# Side-chain preferences of a minibinder against an anti-sigma regulatory factor

The target was an anti-sigma regulatory factor (Ser/Thr protein kinase) from Actinomadura viridis, possibly a single domain of it. Its site was mostly helical and combined charged residues with a leucine-rich stretch. The binder was a helical miniprotein of 69 residues. All structures and binding outcomes were computed, and none was measured experimentally.

Target sequence: MKQRVAGAGGVDVRAVRSMVRDLLAKESPEVDTADADVITAEIATNARRYSASGRCGGGVWVVVLRAAGRTRVEIQDDGDAVTVPMISDEADESGRGLLIVDSLAAAWGYRVGQDGDRKVTVWFEMSGAAAG

Starting binder sequence: PLISYARLREIFREALREAETDVEREGVGDEIARETLALERQGLIEPDSREEKRALAREIAAVSGKDRQ

The two are predicted to dock like this:
């Protein structure tokens, strides 16, 4: 169901981008993959930087969902996240990620898992056509 | 007075001309992103300029050029 991207030195952001691009090309070819790729890079980088996804063997889970003419991408980290990058008051980089996702996605949000694992899933939706 | 995303793009481009390294260009991108968000929170950006906002975001992303660690 979910697709895993992991690495011995932690998640490889290029690999996450490739996975998302491949899934979108297959499931939702009408989506602007360039914008989705930029968003994915921000999310994956922050998962690597601020969670267990960046540790030895760490990775992310990727899900692409399609419903009602919208396509959603979900990226779940391995937990122990200190902050959600899209809403952090941290340094300048958190501001860049937030602006990029908010500007390019049709909608976005996040979920935090229960205390024991504290996995964060960041999700975004792309409109498949300008029909929005 | 309100500022437009188009004006923010001009400011960004002007600042990028002063930058000499990729690190400096990335920093300019971070600064403009932070300032844009602050202006949005204050309600100081002209409404209904979605395409200019998207263009700004893509240009900021472009100066971040690497795998992002």
């Amino acid at each position: 169901m979910k697709q895993r991207v992991a690495g011995a030195g932690g998640v490889d952001v290029r690999a996450v981008r490739s996975m998302v691009r491949d899934l979108l090309a297959k499931e939702s070819p009408e989506v602007d993959t360039a914008d989705a790729d930029v968003i994915t890079a921000e999310i994956a980088t922050n998962a690597r930087r601020y969670s267990a996804s960046g540790r030895c063997g760490g990775g992310v889970w990727v899900v692409v969902l399609r419903a009602a003419g919208r396509t959603r991408v979900e990226i779940q980290d391995d937990g122990d996240a200190v902050t959600v990058p899209m809403i952090s008051d941290e340094a300048d980089e958190s501001g860049r990620g937030l602006l990029i996702v908010d500007s390019l996605a049709a909608a976005w949000g996040y979920r935090v898992g229960q205390d024991g694992d504290r996995k964060v899933t960041v999700w975004f939706e792309m409109s498949g056509a300008a029909a929005g | 007075p309100l500022i437009s995303y188009a004006r923010l793009r001009e400011i960004f481009r002007e600042a990028l001309r002063e930058a000499e390294t990729d690190v400096e260009r990335e920093g300019v991108g971070d600064e403009i992103a932070r300032e844009t968000l602050a202006l949005e929170r204050q309600g100081l950006i002209e409404p209904d300029s979605r395409e200019e906002k998207r263009a700004l975001a893509r240009e900021i992303a472009a100066v971040s050029g690497k795998d992002r660690q």

Each step mutated the working design, the best binder so far, and was compared with it.

## Binder contacts around target Arg96 and Leu104

Step 1 put leucine in place of binder Ala57, which rested against target Ile100 and Leu104. Under this mutation, predicted affinity fell sharply. No reliable bound arrangement emerged, suggesting too little room for leucine.

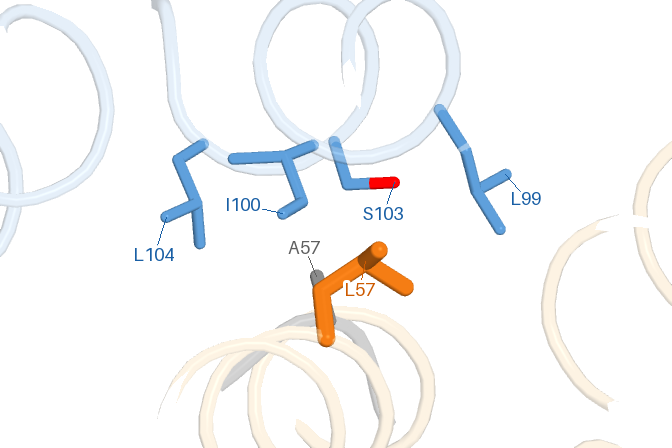
Leucine in place of binder Ala57 near target Ile100 and Leu104, with the old side chain gray, the new one orange and target residues blue. The close-ups each come from a single predicted structure, whose polar contacts are dashed; some don't hold up in repeat predictions, and the text doesn't count them.

Step 2 introduced tryptophan in place of binder Asp30, salt-bridged to target Arg96, and arginine in place of Glu40, near the like-charged target Asp102. The result was likely a much poorer binder. Trp30 lay against target Glu93 and Arg96, while Arg40 bonded to Asp102 and Ser103. However, binder Lys53 lost its bridge to Asp102 and helix 3 lost hydrophobic contacts, which may have outweighed those gains.

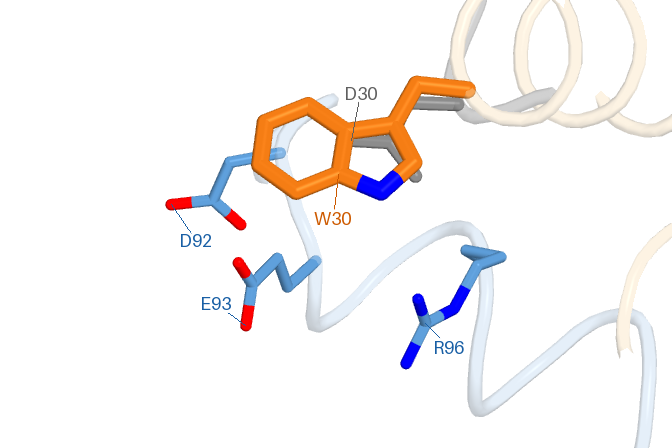
Tryptophan in place of binder Asp30, near target Glu93 and Arg96.

Step 3 combined glutamine in place of binder Arg34, salt-bridged to target Asp92, with serine in place of Ala57, beside target Ile100 and Leu104. According to the prediction, this variant bound less well. Gln34 only grazed target Gly95, and Ser57 kept Ile100 but traded Leu104 for a hydrogen bond to Ser103. Either lost contact could have been responsible.

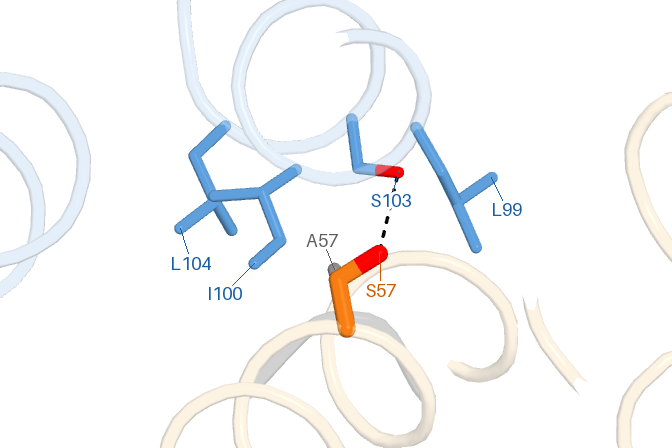
Serine in place of binder Ala57, near target Ile100, Ser103 and Leu104.

Step 4 placed phenylalanine at binder Ile60, which lay against target Arg96. Given this mutation, binding was expected to diminish. The ring reached target Leu99 and Ile100 as well as Arg96, so its shape, rather than any shortage of contact, may have been the problem.

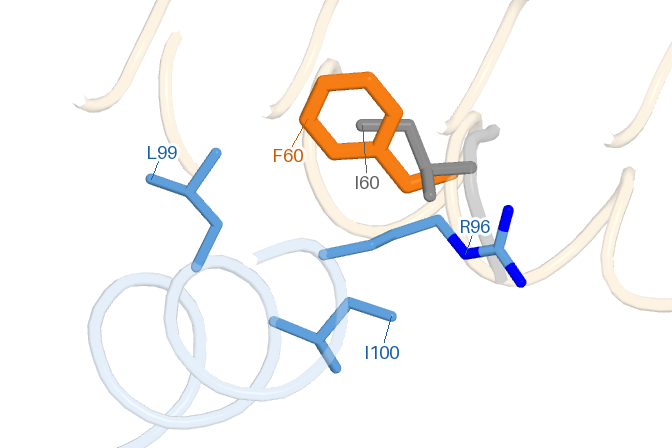
Phenylalanine in place of binder Ile60, near target Arg96, Leu99 and Ile100.

Step 5 tested histidine in place of the same Ile60, with phenylalanine in place of binder Gln69, which brushed target Arg48. The pair greatly worsened modelled binding. His60 met the same residues as Phe60 had, and Phe69 found no lasting partner. A ring again seemed ill suited to position 60, although the two effects were not separated.

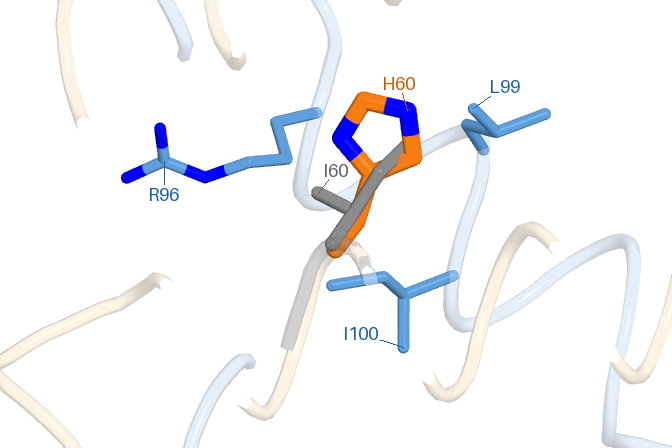
Histidine in place of binder Ile60, near target Arg96, Leu99 and Ile100.

Step 6 put arginine in place of binder Glu26, which bridged to target Arg96 but sat near the negative Glu93. Predicted recognition of the target was essentially intact. Arg26 made no persistent contact, so losing an attraction and a repulsion together may have balanced out.

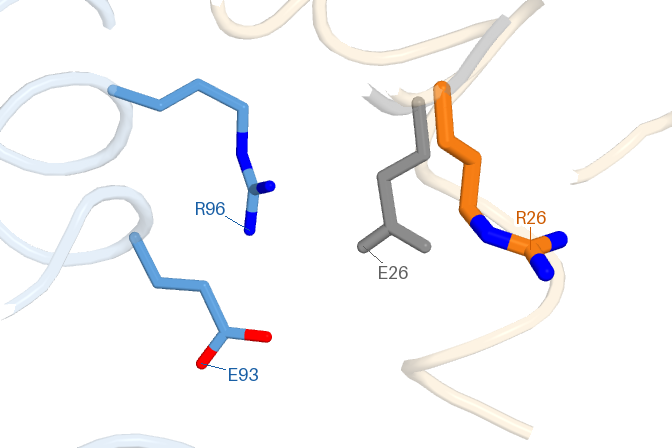
Arginine in place of binder Glu26, near target Glu93 and Arg96.

Step 7 introduced lysine in place of binder Arg54, which paired with target Asp35 and leaned on Leu104. Computed affinity hardly moved. Lys54 retained only the Leu104 contact, suggesting that this salt bridge was dispensable.

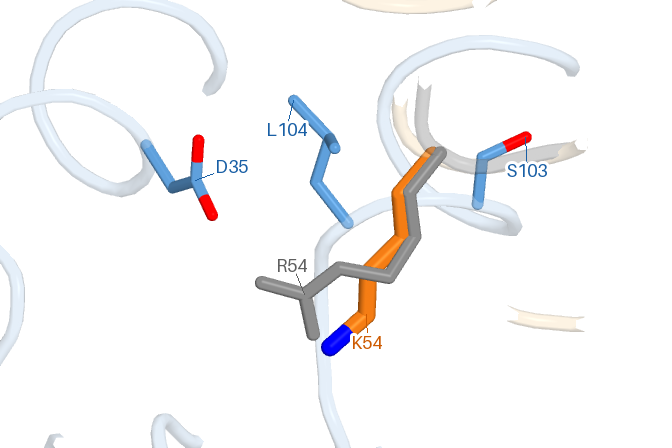
Lysine in place of binder Arg54, near target Asp35 and Leu104.

## Binder helices 2 and 3 across the site

Step 8 combined lysine in place of binder Asp30, the partner of target Arg96, with tyrosine in place of Arg68, which touched target Ala41. This was likely a better binder, and it became the working design. Tyr68 lay against target Ala41 and Glu42 and hydrogen-bonded to Glu42. Lys30 contacted target Ser94 and Arg96, despite the positive charges of Arg49 and Arg96, and binder Arg34 gained a backbone hydrogen bond with Ser94. Either new attachment could have helped.

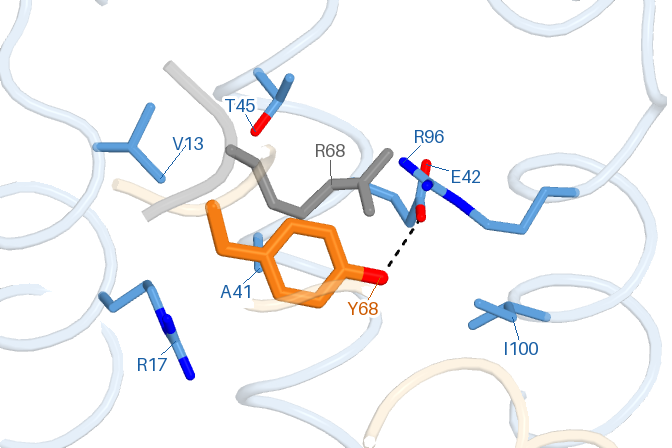
Tyrosine in place of binder Arg68, near target Ala41, Glu42 and Thr45.

Step 9 placed histidine at binder Leu37, which nestled against target Gly95, Leu98 and Leu99. The prediction had this variant binding worse than the working design. His37 retained only Leu98, as might be expected of a polar ring on a hydrophobic patch.

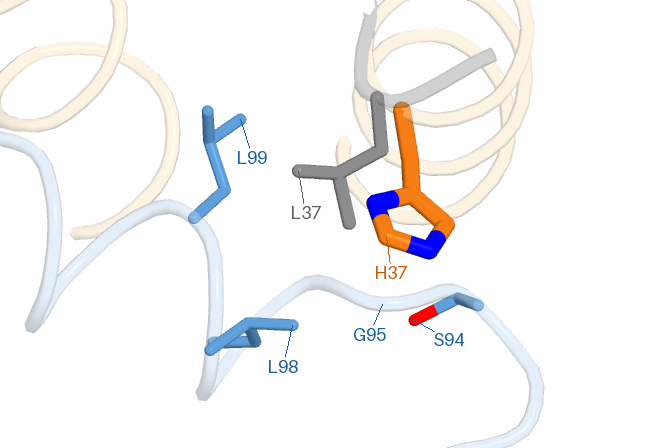
Histidine in place of binder Leu37, near target Gly95, Leu98 and Leu99.

Step 10 put isoleucine in place of binder Glu26, still bridged to target Arg96. Binding was expected to improve, and the mutation was carried forward. Ile26 only skimmed Arg96, and the binder's tail lost backbone hydrogen bonds to target Thr45 and Arg48. These contacts did not explain the gain, nor did removing the acid alone, since arginine had been neutral here.

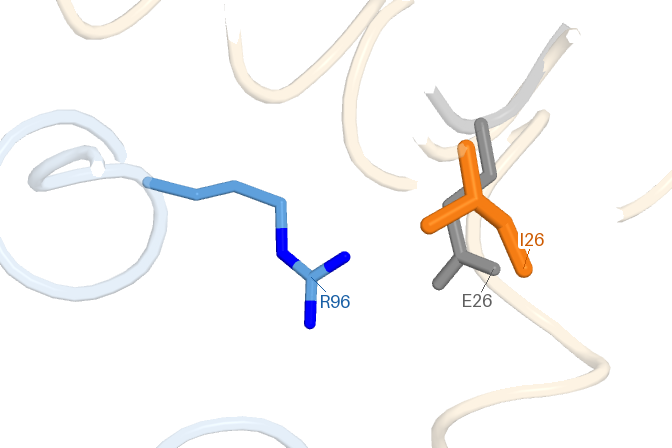
Isoleucine in place of binder Glu26, near target Arg96.

Step 11 introduced tryptophan in place of both binder Leu37, on target Gly95, Leu98 and Leu99, and Ala61, on target Val38. Together they markedly worsened predicted binding. Trp37 exchanged Gly95 for Asp102, while Trp61 spread over target Val38, Ala41, Glu42 and Ile100. One or both rings were probably too bulky.

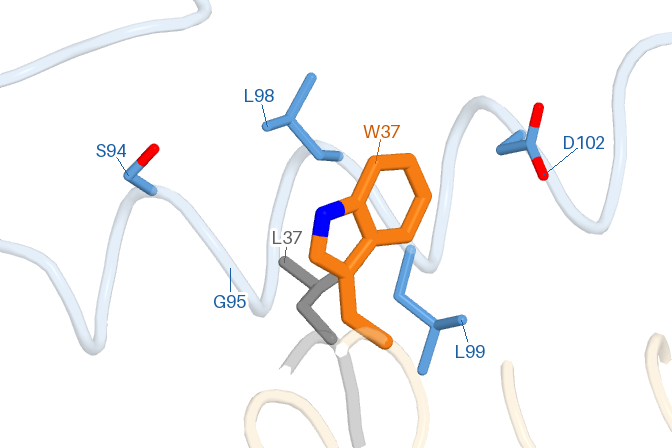
Tryptophan in place of binder Leu37, near target Leu98, Leu99 and Asp102.

Step 12 tested tyrosine in place of binder Arg58, which bridged to target Asp35 and touched Leu104. Modelled recognition stayed about the same, and the working design was retained. Tyr58 hydrogen-bonded to Asp35 and lay against it, Val38 and Leu104, plausibly compensating for the lost salt bridge.

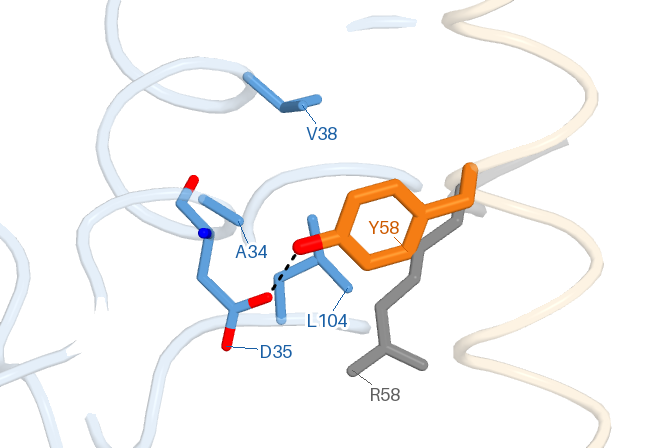
Tyrosine in place of binder Arg58, near target Asp35, Val38 and Leu104.

Step 13 put aspartate in place of binder Glu40, near the like-charged target Asp102. Predicted affinity showed no clear shift. The shorter Asp40 had no stable contact, suggesting that the repulsion had cost little.

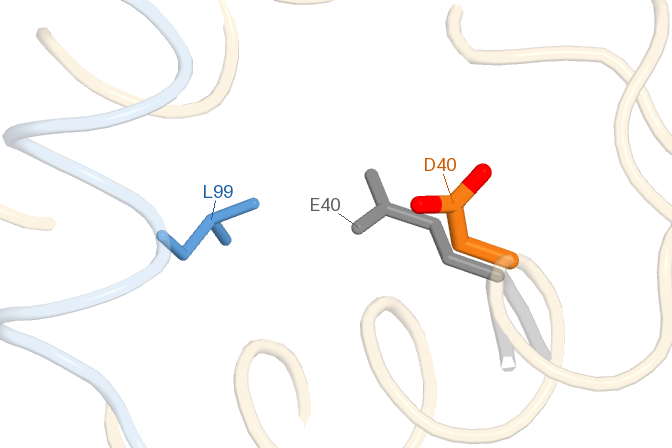
Aspartate in place of binder Glu40, near target Leu99.

## Binder helix 3 and the C-terminal tail

Step 14 combined alanine in place of binder Arg54, resting on target Leu104, with methionine in place of Tyr68, held by target Ala41 and Glu42. The variant was likely a far poorer binder. Ala54 scarcely reached target Ser103 and Leu104, and Met68 had no steady partner, so both ends of helix 3 may have loosened.

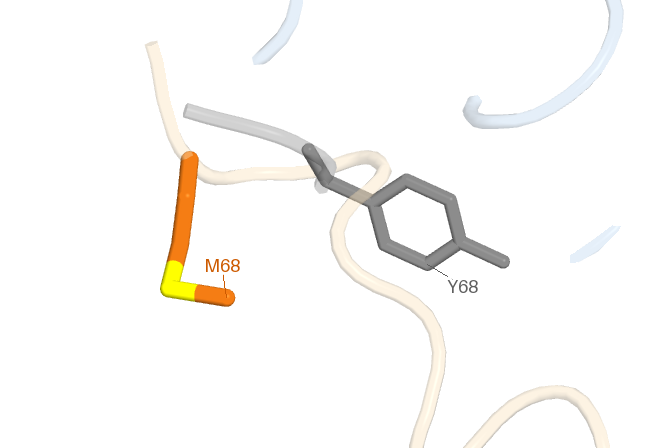
Methionine in place of binder Tyr68, with the old binder laid onto the new pose and no target residue close enough to draw.

Step 15 restored arginine in place of binder Tyr68, the partner of target Ala41 and Glu42. According to the prediction, binding was much worse. Arg68 bridged to target Glu42 and Glu93, but left Ala41 and approached the positive Arg49 and Arg96. This single reversion showed that the working design relied on tyrosine, perhaps because an uncharged ring suited these mixed charges.

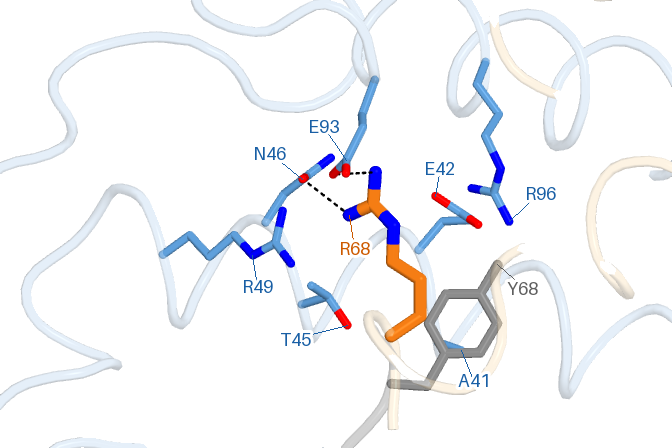
Arginine in place of binder Tyr68, near target Glu42, Arg49, Glu93 and Arg96.

Step 16 placed isoleucine at binder Ala61, which touched target Val38. Binding was expected to diminish greatly. Ile61 added target Ile100, but binder Ala57 lost both Ile100 and Leu104. The larger side chain probably displaced the helix, consistent with the tryptophan result.

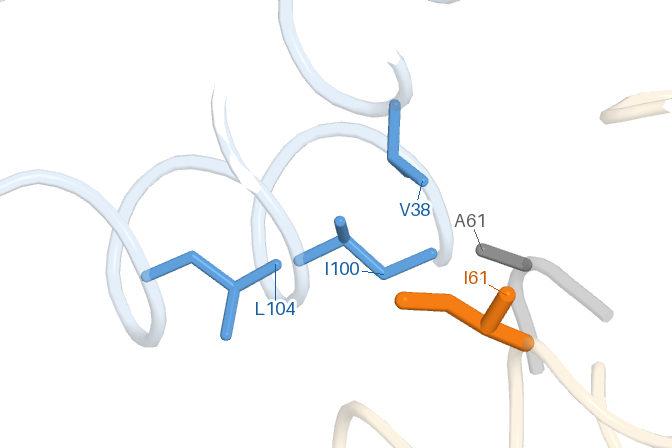
Isoleucine in place of binder Ala61, near target Val38 and Ile100.

Step 17 paired lysine in place of binder Arg54, on target Leu104, with glutamate in place of Gln69, which now brushed target Asp12, Val13 and Arg14. The pair left modelled binding about level and was not adopted. Lys54 kept Leu104, and binder Glu69 and Asp67 formed backbone hydrogen bonds to target Arg48, apparently adding little.

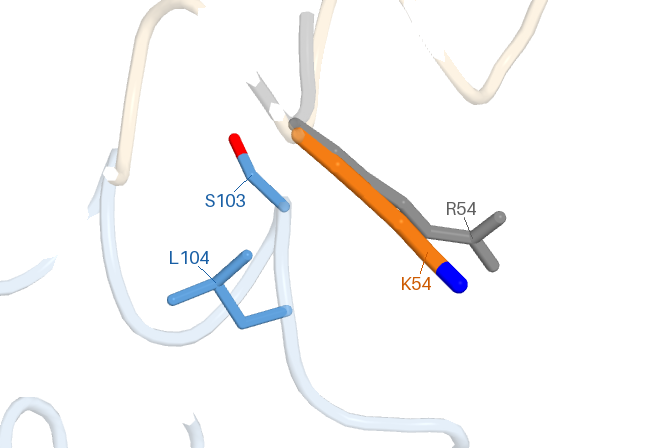
Lysine in place of binder Arg54, near target Ser103 and Leu104.

Step 18 combined glutamate in place of binder Arg17, which had no sustained target contact, with arginine in place of Tyr68, on target Ala41 and Glu42. Predicted recognition was far poorer. Binder Glu17 stayed unengaged, while Arg68 again bridged to target Glu42 and Glu93 close to Arg49 and Arg96. Losing the tyrosine probably sufficed, as in step 15.

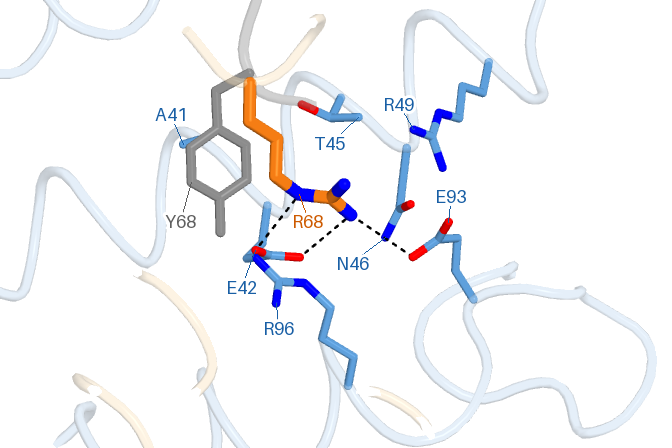
Arginine in place of binder Tyr68, near target Glu42, Thr45, Glu93 and Arg96.

## The interface as a whole

The best design came from step 10 and carried Ile26, Lys30 and Tyr68. It was predicted to bind far better than the starting binder, with a confidently modelled interface.

Final binder sequence: PLISYARLREIFREALREAETDVERIGVGKEIARETLALERQGLIEPDSREEKRALAREIAAVSGKDYQ

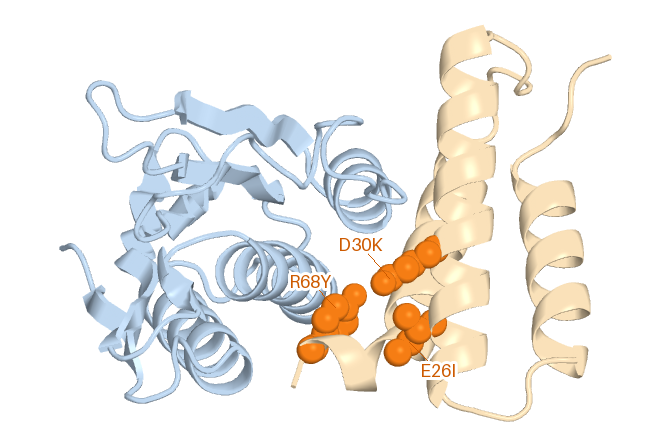
The whole final complex, with the target pale blue, the binder pale orange and side chains that differ from the start as orange spheres.

The predictions favored a closely fitting aliphatic core: binder Leu37 on target Gly95, Leu98 and Leu99, Ile60 on target Arg96, and small alanines at 57 and 61 against target Ile100, Leu104 and Val38. They also favored tyrosine at binder position 68, against target Ala41 and Glu42, and isoleucine at 26, for unclear reasons. Lys30 was never tested alone.

Binder Lys53 and Asp67 supplied salt bridges, to target Asp102 and to Arg49 and Arg96 respectively, but were not varied. Arginine or lysine served at binder position 54, arginine or tyrosine at 58, and either acid at 40. The predictions argued against bulk at 57 and 61, rings at 37 and 60, and arginine at 68, even where these added contacts or salt bridges.